# Antibody Fv variants against a Streptomyces DUF6086 family protein

The target was a DUF6086 family protein from Streptomyces: MSMNFDIGDETLWNPSNGAGRLFLRQLELFEAELNLPSGIGQGKYWGDPDTLEVDPVAYAEFVRTLVARHCRTGHSVILALSEGFVATAVALARRAGIDVRVPGDTRTTTAAVFTALDTRARELDRSMAC

Starting Fv, with heavy and light chains each numbered sequentially: VH: QVQLVQSGAEVKKPGSSVKVSCKASGGTFRNYADSWVRQAPGQGLEYLGYIIPHKGSTRYNQKFKGRVTITADKSTSTAYMELSSLRSEDTAVYYCARDLYHPRTGKSDLYWGQGTMVTVSS VL: DVVMTQSPLSLPVTLGQPASISCRSSQSLQRILGTNFLYWFQQRPGQSPRRLIYKGSNRASGVPDRFSGSGSGTDFTLKISRVEAEDVGVYYCMQGLEFPLTFGQGTKLEIK

Computed backbone of the complex, before any changes:
Amino acid sequence: MSMNFDIGDETLWNPSNGAGRLFLRQLELFEAELNLPSGIGQGKYWGDPDTLEVDPVAYAEFVRTLVARHCRTGHSVILALSEGFVATAVALARRAGIDVRVPGDTRTTTAAVFTALDTRARELDRSMAC
Amino acid sequence: QVQLVQSGAEVKKPGSSVKVSCKASGGTFRNYADSWVRQAPGQGLEYLGYIIPHKGSTRYNQKFKGRVTITADKSTSTAYMELSSLRSEDTAVYYCARDLYHPRTGKSDLYWGQGTMVTVSS
Amino acid sequence: DVVMTQSPLSLPVTLGQPASISCRSSQSLQRILGTNFLYWFQQRPGQSPRRLIYKGSNRASGVPDRFSGSGSGTDFTLKISRVEAEDVGVYYCMQGLEFPLTFGQGTKLEIK
Repeated sequence: MSMNFDIGDETLWNPSNGAGRLFLRQLELFEAELNLPSGIGQGKYWGDPDTLEVDPVAYAEFVRTLVARHCRTGHSVILALSEGFVATAVALARRAGIDVRVPGDTRTTTAAVFTALDTRARELDRSMAC
Repeated sequence: QVQLVQSGAEVKKPGSSVKVSCKASGGTFRNYADSWVRQAPGQGLEYLGYIIPHKGSTRYNQKFKGRVTITADKSTSTAYMELSSLRSEDTAVYYCARDLYHPRTGKSDLYWGQGTMVTVSS
Repeated sequence: DVVMTQSPLSLPVTLGQPASISCRSSQSLQRILGTNFLYWFQQRPGQSPRRLIYKGSNRASGVPDRFSGSGSGTDFTLKISRVEAEDVGVYYCMQGLEFPLTFGQGTKLEIK
């Protein structure tokens, strides 16, 4: 069984239920951490709870805030625990046409953390079914 | 504007089959789901199943265990529900309902057919 | 299957007065993103059903603002702030989370 992450009539990502549910659980955690709605809504059709809709305006704000926070932390364990989710969120955002760039912070550590994140997001994009 | 028109009333004998059609007009949406719901006389609503034509996916209420088949013809915007091995307790009004998703607004609209009375009597 | 229990089953109301219909599910209808898969339908005499509320509290297109849905998890309420004559009919709650989708027994609203 699988889920669909849609933008309008296009499916951006079609993960297994296991991968999709794990992503959604983490999404909920980070929505709470940022106090910011993600713009991903469950249940596109009344009889199909496994189709989700991505609102690109809200999701862009969420992902950019998420990335800025990720690149700002100096705590290696926090980076390790969150990178997989943040990279997946970035890959999905880019499929939705959202431009995700290095945050406006001028620190070199920000650029290095973003480079690692960007590399991981491109790797995950190759594995994300649609 | 969107209108669902169902096929006419049917009288059937036990053990036979019925196929009800549901034709949509007044819209050309790619992303939708067609559901089938029935209502026995004086009773509540019972869900039969759905089809999502652009994905080719269907699901059926296990209560009907192989007796229900839902199909669609995208070129004519028509959905079909076939119920086999009819019993007297299958006597009901059968409704189709189309859930249309509007990507630009994010809104979902649900349209209903007028209903098709199926009477099963010996 | 998820059991949906409505109360009351019969609801006589004076025109212009509020009405309230309760719906309880045998399991939570809330998914991890906080969405409640609870829907309200109206069926006027001799007509097809009409969706009033989707996902707990969202009014469908063309539904007057005197209708509102509230609640979460297992307990949900449909309210009509001021009942009008056209509101006569049967009201159903429905869960959309677990297949097969299931309806409550219905609440018959009548003007007394």

All structures and binding changes here were computed by a model that predicts and rates interfaces, and none was measured.

## The light and heavy CDR3 loops

The first design, light G96L, left predicted binding about the same. The glycine had only grazed target W46 and P49, whereas leucine packed against target W46 and G47. The position evidently had room for a side chain, but filling it brought no benefit, and glycine stayed.

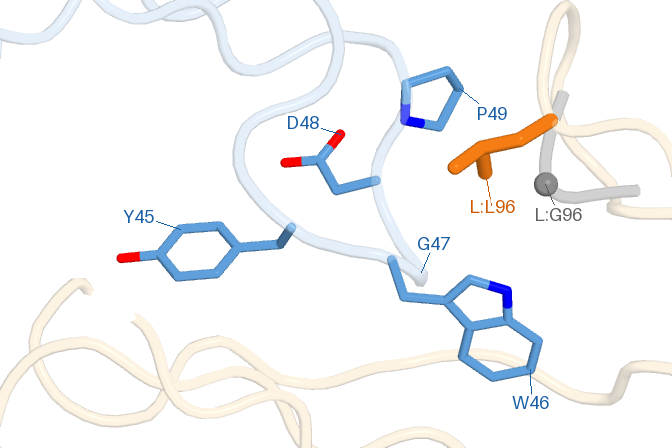
Light G96L beside target W46, G47 and P49, with the old side chain in gray, the new one in orange and target residues in blue. Each close-up shows one of several predicted models, with close polar atoms joined by dashes; the discussion ignores those that don't recur across predictions.

Light G96D also made little difference to predicted affinity. Aspartate lay against target W46 more closely than glycine had, and heavy V37 and light F103 gained contacts with the same tryptophan. With a hydrophobic and an acidic residue both tolerated, this position seemed permissive. The starting sequence remained the best design so far.

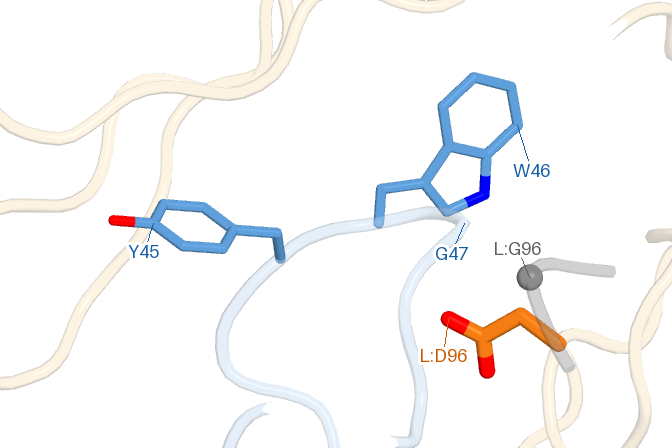
Light G96D with target Y45, W46 and G47.

With heavy P103M, modelled binding was essentially unchanged. Proline and methionine both rested on target G8. A glycine offers little surface to bury, which may be why the longer hydrophobic side chain added nothing, and the mutation was not kept.

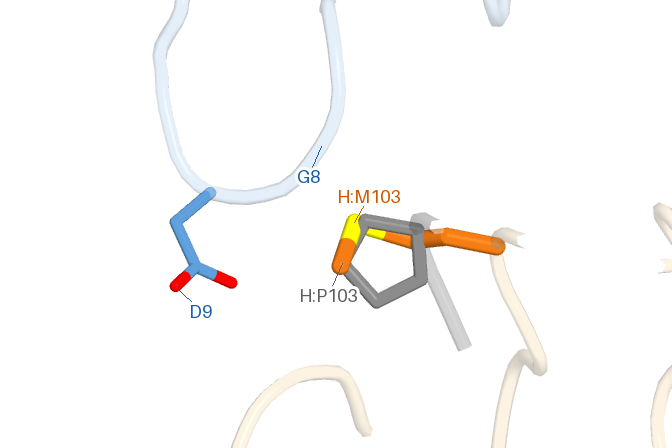
Heavy P103M with target G8 and D9.

Light L101S was predicted to strengthen binding. Leucine had packed against target W46 and G47, while serine only brushed G47. Elsewhere, heavy N31 gained a hydrogen bond to target K44, and heavy I52 lost its contact with target D48. Since local contact decreased, one plausible reading is that a smaller side chain let the target's W46 loop settle more comfortably between the two chains. This became the best design so far.

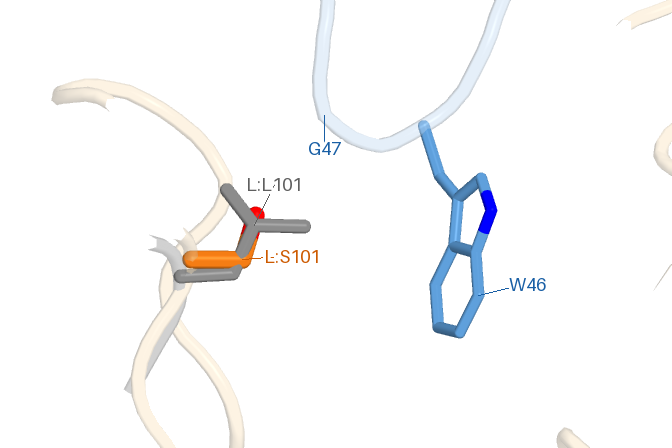
Light L101S with target W46 and G47.

On that background, heavy P103K had no appreciable effect on predicted affinity. Lysine leaned on target G8, which proline now scarcely reached, and the hydrogen bond from heavy N31 to target K44 disappeared. The added positive charge formed no salt bridge, and proline was retained.

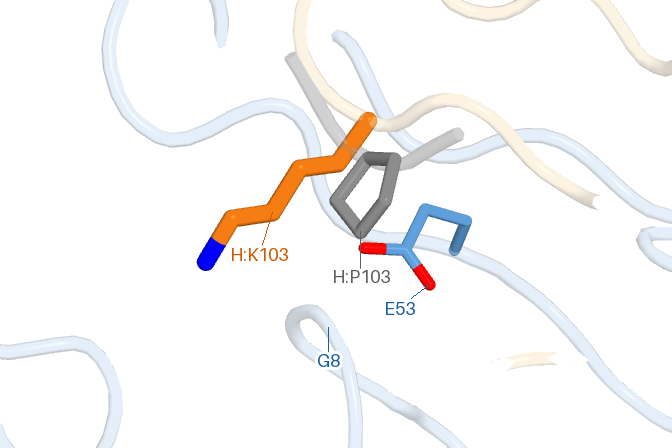
Heavy P103K with target G8 and E53.

Predicted binding held steady with heavy D99Y. Aspartate had contacted target Y45 and W46 and hydrogen-bonded to the W46 backbone. Tyrosine kept both packing contacts, added one with target K44, and bonded to the K44 backbone instead. These very different side chains may have been interchangeable because each gripped the main chain of the same loop. Aspartate stayed.

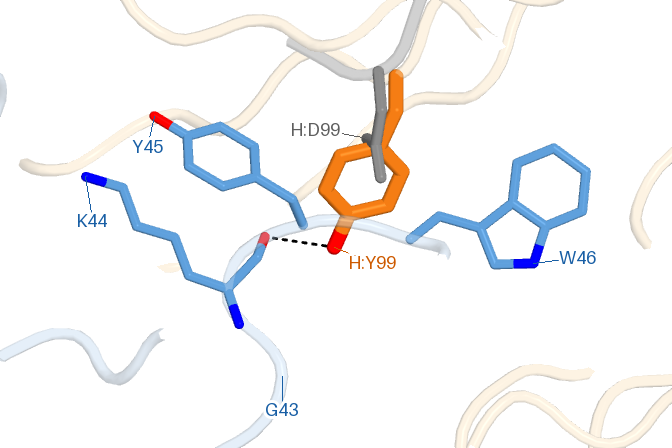
Heavy D99Y with target K44, Y45 and W46.

## Heavy CDR2 and CDR1

Heavy K55R gave a higher predicted affinity. Lysine had made a salt bridge with target D6 and a hydrogen bond to target T11. Arginine bridged both D6 and D48 of the target, hydrogen-bonded to T51 in place of T11, and lay against N4. Light L33 also gained a backbone hydrogen bond to target Q42.

Arginine's broad guanidinium group can engage several partners at once, which suits a patch with two aspartates. That may have helped here, although this comparison could not separate the value of the new contacts from that of removing lysine or of shifts elsewhere. The mutation was carried forward with light L101S.

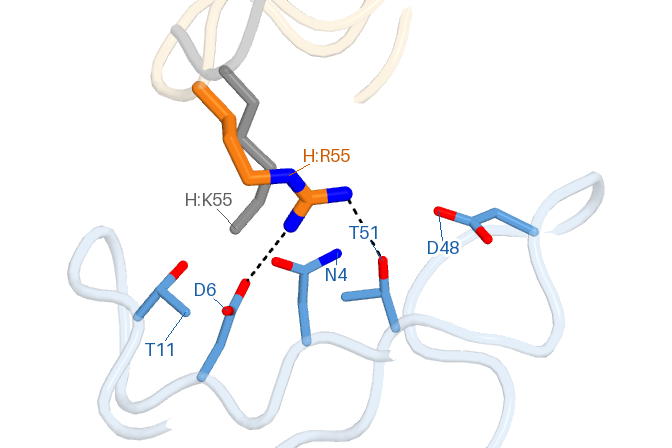
Heavy K55R with target N4, D6, T11, D48 and T51.

Heavy N31I was predicted to weaken binding. In the best design so far, this CDR1 asparagine touched target G8 and K44 and hydrogen-bonded to both K44 and the backbone of target D9. Isoleucine made no consistent contact with the target. Its branched hydrocarbon side chain cannot form hydrogen bonds and was probably a poor match for this polar spot, so asparagine was kept.

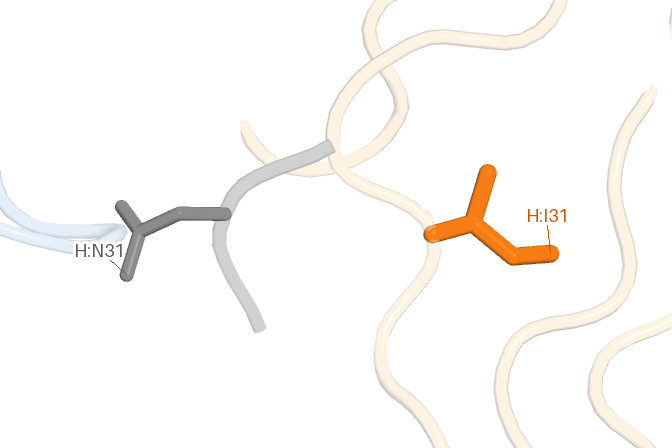
Heavy N31I, with the old binder laid onto the new pose and no target residue close enough to be drawn.

Heavy A33L left computed affinity roughly where it was. Alanine and leucine both sat against target Y45. New contacts appeared elsewhere, between heavy N31 and target D9, light R31 and the backbone of target P49, and light L33 and target L27, but they brought no net advantage. A methyl group seemed sufficient next to the tyrosine, and alanine remained.

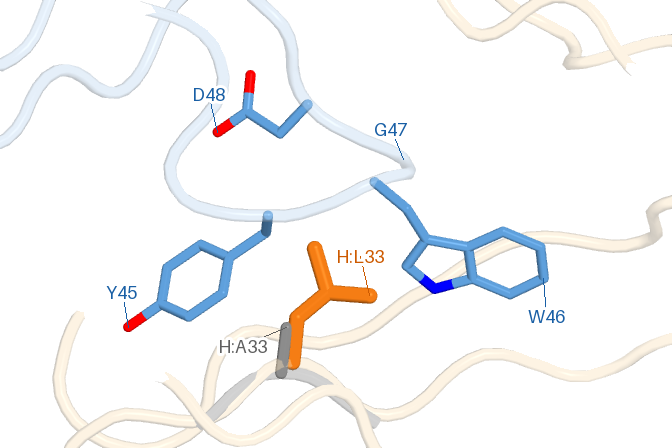
Heavy A33L with target Y45, W46, G47 and D48.

## Light CDR1

Predicted affinity was higher with light R31G. Arginine had packed against target Q42 and formed a salt bridge with target D50, whereas glycine kept only a glancing contact with Q42. The new contacts were on the other chain: heavy Y47 met target G47, heavy Y50 hydrogen-bonded to target D48, and heavy H54 bonded to the backbone of target D9.

Removing a long side chain, or making the loop more flexible, may have let the whole Fv seat better. A salt bridge also has to repay the cost of stripping water from two charges, so it can be worth less than it looks. The design with this mutation added became the best design so far.

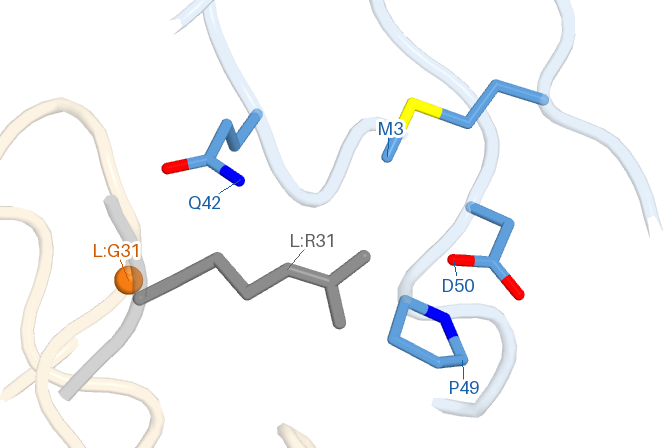
Light R31G with target Q42, P49 and D50.

## Basic residues in heavy CDR3 and CDR2

Heavy K107T was predicted to be about neutral for binding. Neither lysine nor threonine at this CDR3 position made a lasting contact with the target, which fits the result. The hydrogen bond between heavy N31 and target K44 was lost without evident cost. The mutation was not adopted.

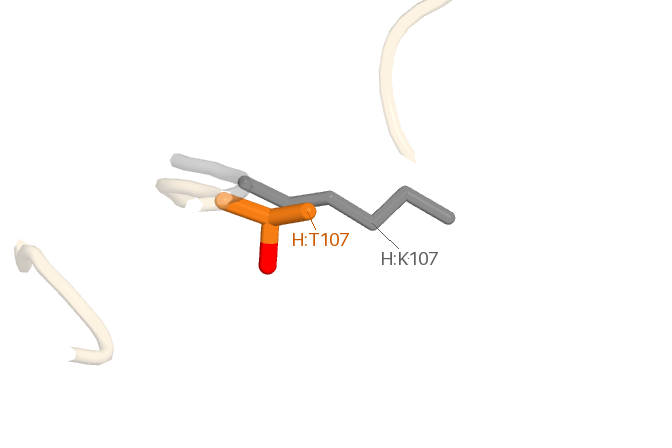
Heavy K107T, with no target residue near enough to be drawn.

Heavy R55S produced no clear change in predicted affinity. Serine gave up all of arginine's contacts with target N4, D6, D48 and T51. Heavy I52 also lost touch with target D48, while heavy Y101 gained a contact with target Y45. The contacts do not explain why so large a loss was tolerated, but the result suggests that the salt bridges were dispensable, at least with light G31 present. Arginine stayed, since serine offered no gain.

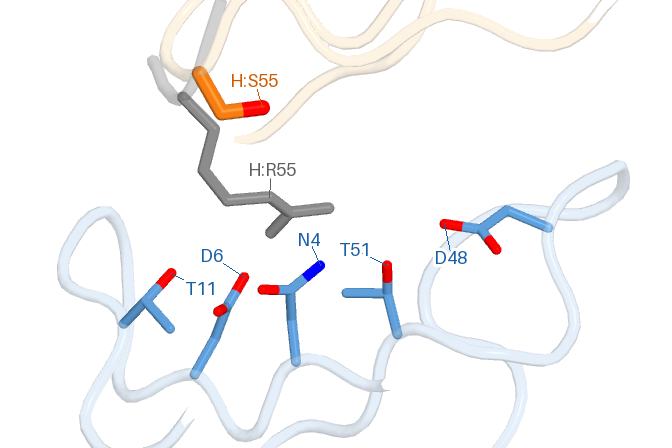
Heavy R55S with target N4, D6, T11, D48 and T51.

## Around the target's W46 loop

Light S101R lowered predicted affinity. Serine had lightly touched target W46 and G47, and arginine extended that faint contact to target D48 and P49 without forming a salt bridge. Heavy H54 gained a contact with target Y45, but heavy S35 lost its hydrogen bond to target W46, heavy Y47 came off target G47, and heavy N31 came off target G8. Serine had now outperformed both leucine and arginine, suggesting that bulk here disturbed the seating of the loop. It was retained.

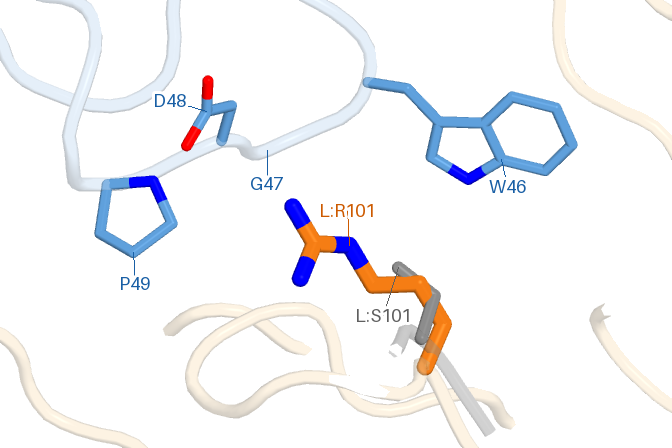
Light S101R with target W46, G47, D48 and P49.

Heavy D99P was predicted to weaken binding greatly. Proline kept aspartate's contact with target Y45 but lost both the packing against target W46 and the hydrogen bond to its backbone. Heavy Y32 lost its backbone hydrogen bond to target Y45, and heavy N31 traded its packing on target G8 and its bond to K44 for a bond to the G8 backbone. New contacts from heavy R30 to target D9 and heavy A97 to target W46 did not compensate.

Aspartate and tyrosine had each bonded to the target's main chain. Proline has neither a polar side chain nor a backbone NH, and its ring may also have distorted the base of heavy CDR3. The mutation was dropped.

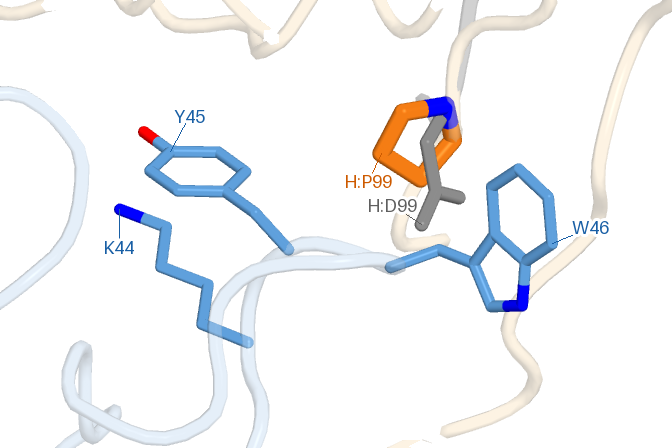
Heavy D99P with target K44, Y45 and W46.

## The heavy chain near target K44

With heavy Y101N, predicted affinity was lower. This CDR3 tyrosine had spanned target K44 and E53, while the shorter asparagine reached only K44. The hydrogen bonds from heavy Y32 to target Y45 and from heavy H54 to target D9 also went, as did the contact between heavy Y47 and target G47. The aromatic ring probably gave the two long target side chains a surface to rest on and steadied the surrounding interface. Tyrosine was kept.

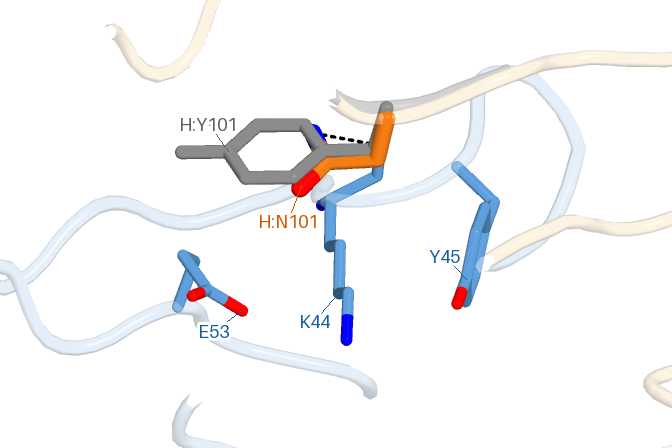
Heavy Y101N with target K44, Y45 and E53.

Heavy N31H weakened modelled binding. Histidine packed against target G8 and D9 and hydrogen-bonded to the backbone of both, but lacked asparagine's bond to target K44. That bond had vanished harmlessly in other designs, so its loss is at most a partial explanation. Together with the isoleucine result, this suggested that the site preferred a compact amide, and asparagine remained.

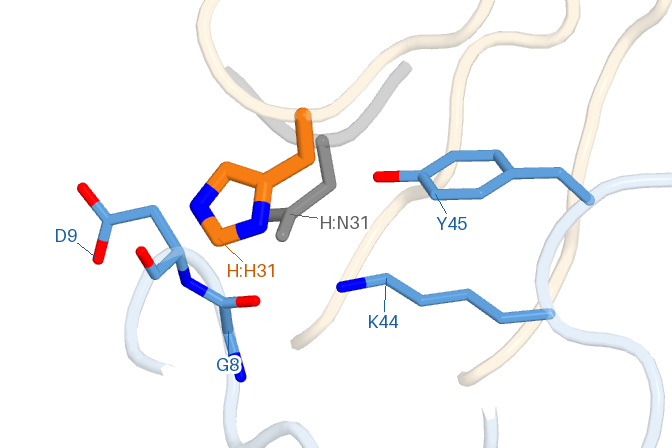
Heavy N31H with target G8, D9, K44 and Y45.

## The whole interface

The best design overall combined light L101S, heavy K55R and light R31G. Its predicted binding was far stronger than that of the starting Fv, and its interface was modelled with confidence.

Its sequence was: VH: QVQLVQSGAEVKKPGSSVKVSCKASGGTFRNYADSWVRQAPGQGLEYLGYIIPHRGSTRYNQKFKGRVTITADKSTSTAYMELSSLRSEDTAVYYCARDLYHPRTGKSDLYWGQGTMVTVSS VL: DVVMTQSPLSLPVTLGQPASISCRSSQSLQGILGTNFLYWFQQRPGQSPRRLIYKGSNRASGVPDRFSGSGSGTDFTLKISRVEAEDVGVYYCMQGLEFPSTFGQGTKLEIK

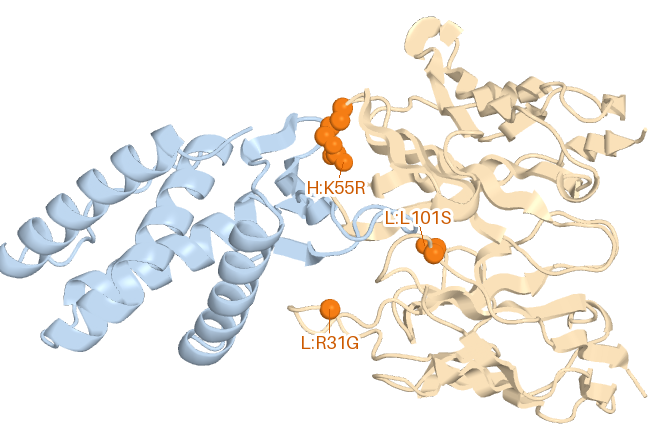
The final complex, with the target in pale blue, the binder in pale orange and the side chains that differ from the start as orange spheres.

The predictions favored a binder that enclosed target W46 between its two chains. The largely hydrophobic pocket was lined by heavy V37, Y47, L110 and W112 and light Y39, F41 and M94, with a hydrogen bond from heavy S35. Beside it, light I32 and L33 covered the target helix around L24, and light K55 bonded to the backbone of target Q42 and G43. None of these residues was mutated, so their roles rested on the modelled structure alone.

Among the tested positions, the predictions favored asparagine at heavy 31, a residue able to hydrogen-bond to the target backbone at heavy 99, and tyrosine's large ring at heavy 101. They also favored small residues at light 31 and 101, even at the expense of direct contacts. At heavy 55, arginine was preferred to lysine, though serine later did about as well. Light 96 and heavy 33, 103 and 107 were indifferent to the mutations tried. The choices to avoid for predicted affinity were bulk at light 101, arginine at light 31, isoleucine or histidine at heavy 31, asparagine at heavy 101 and, above all, proline at heavy 99.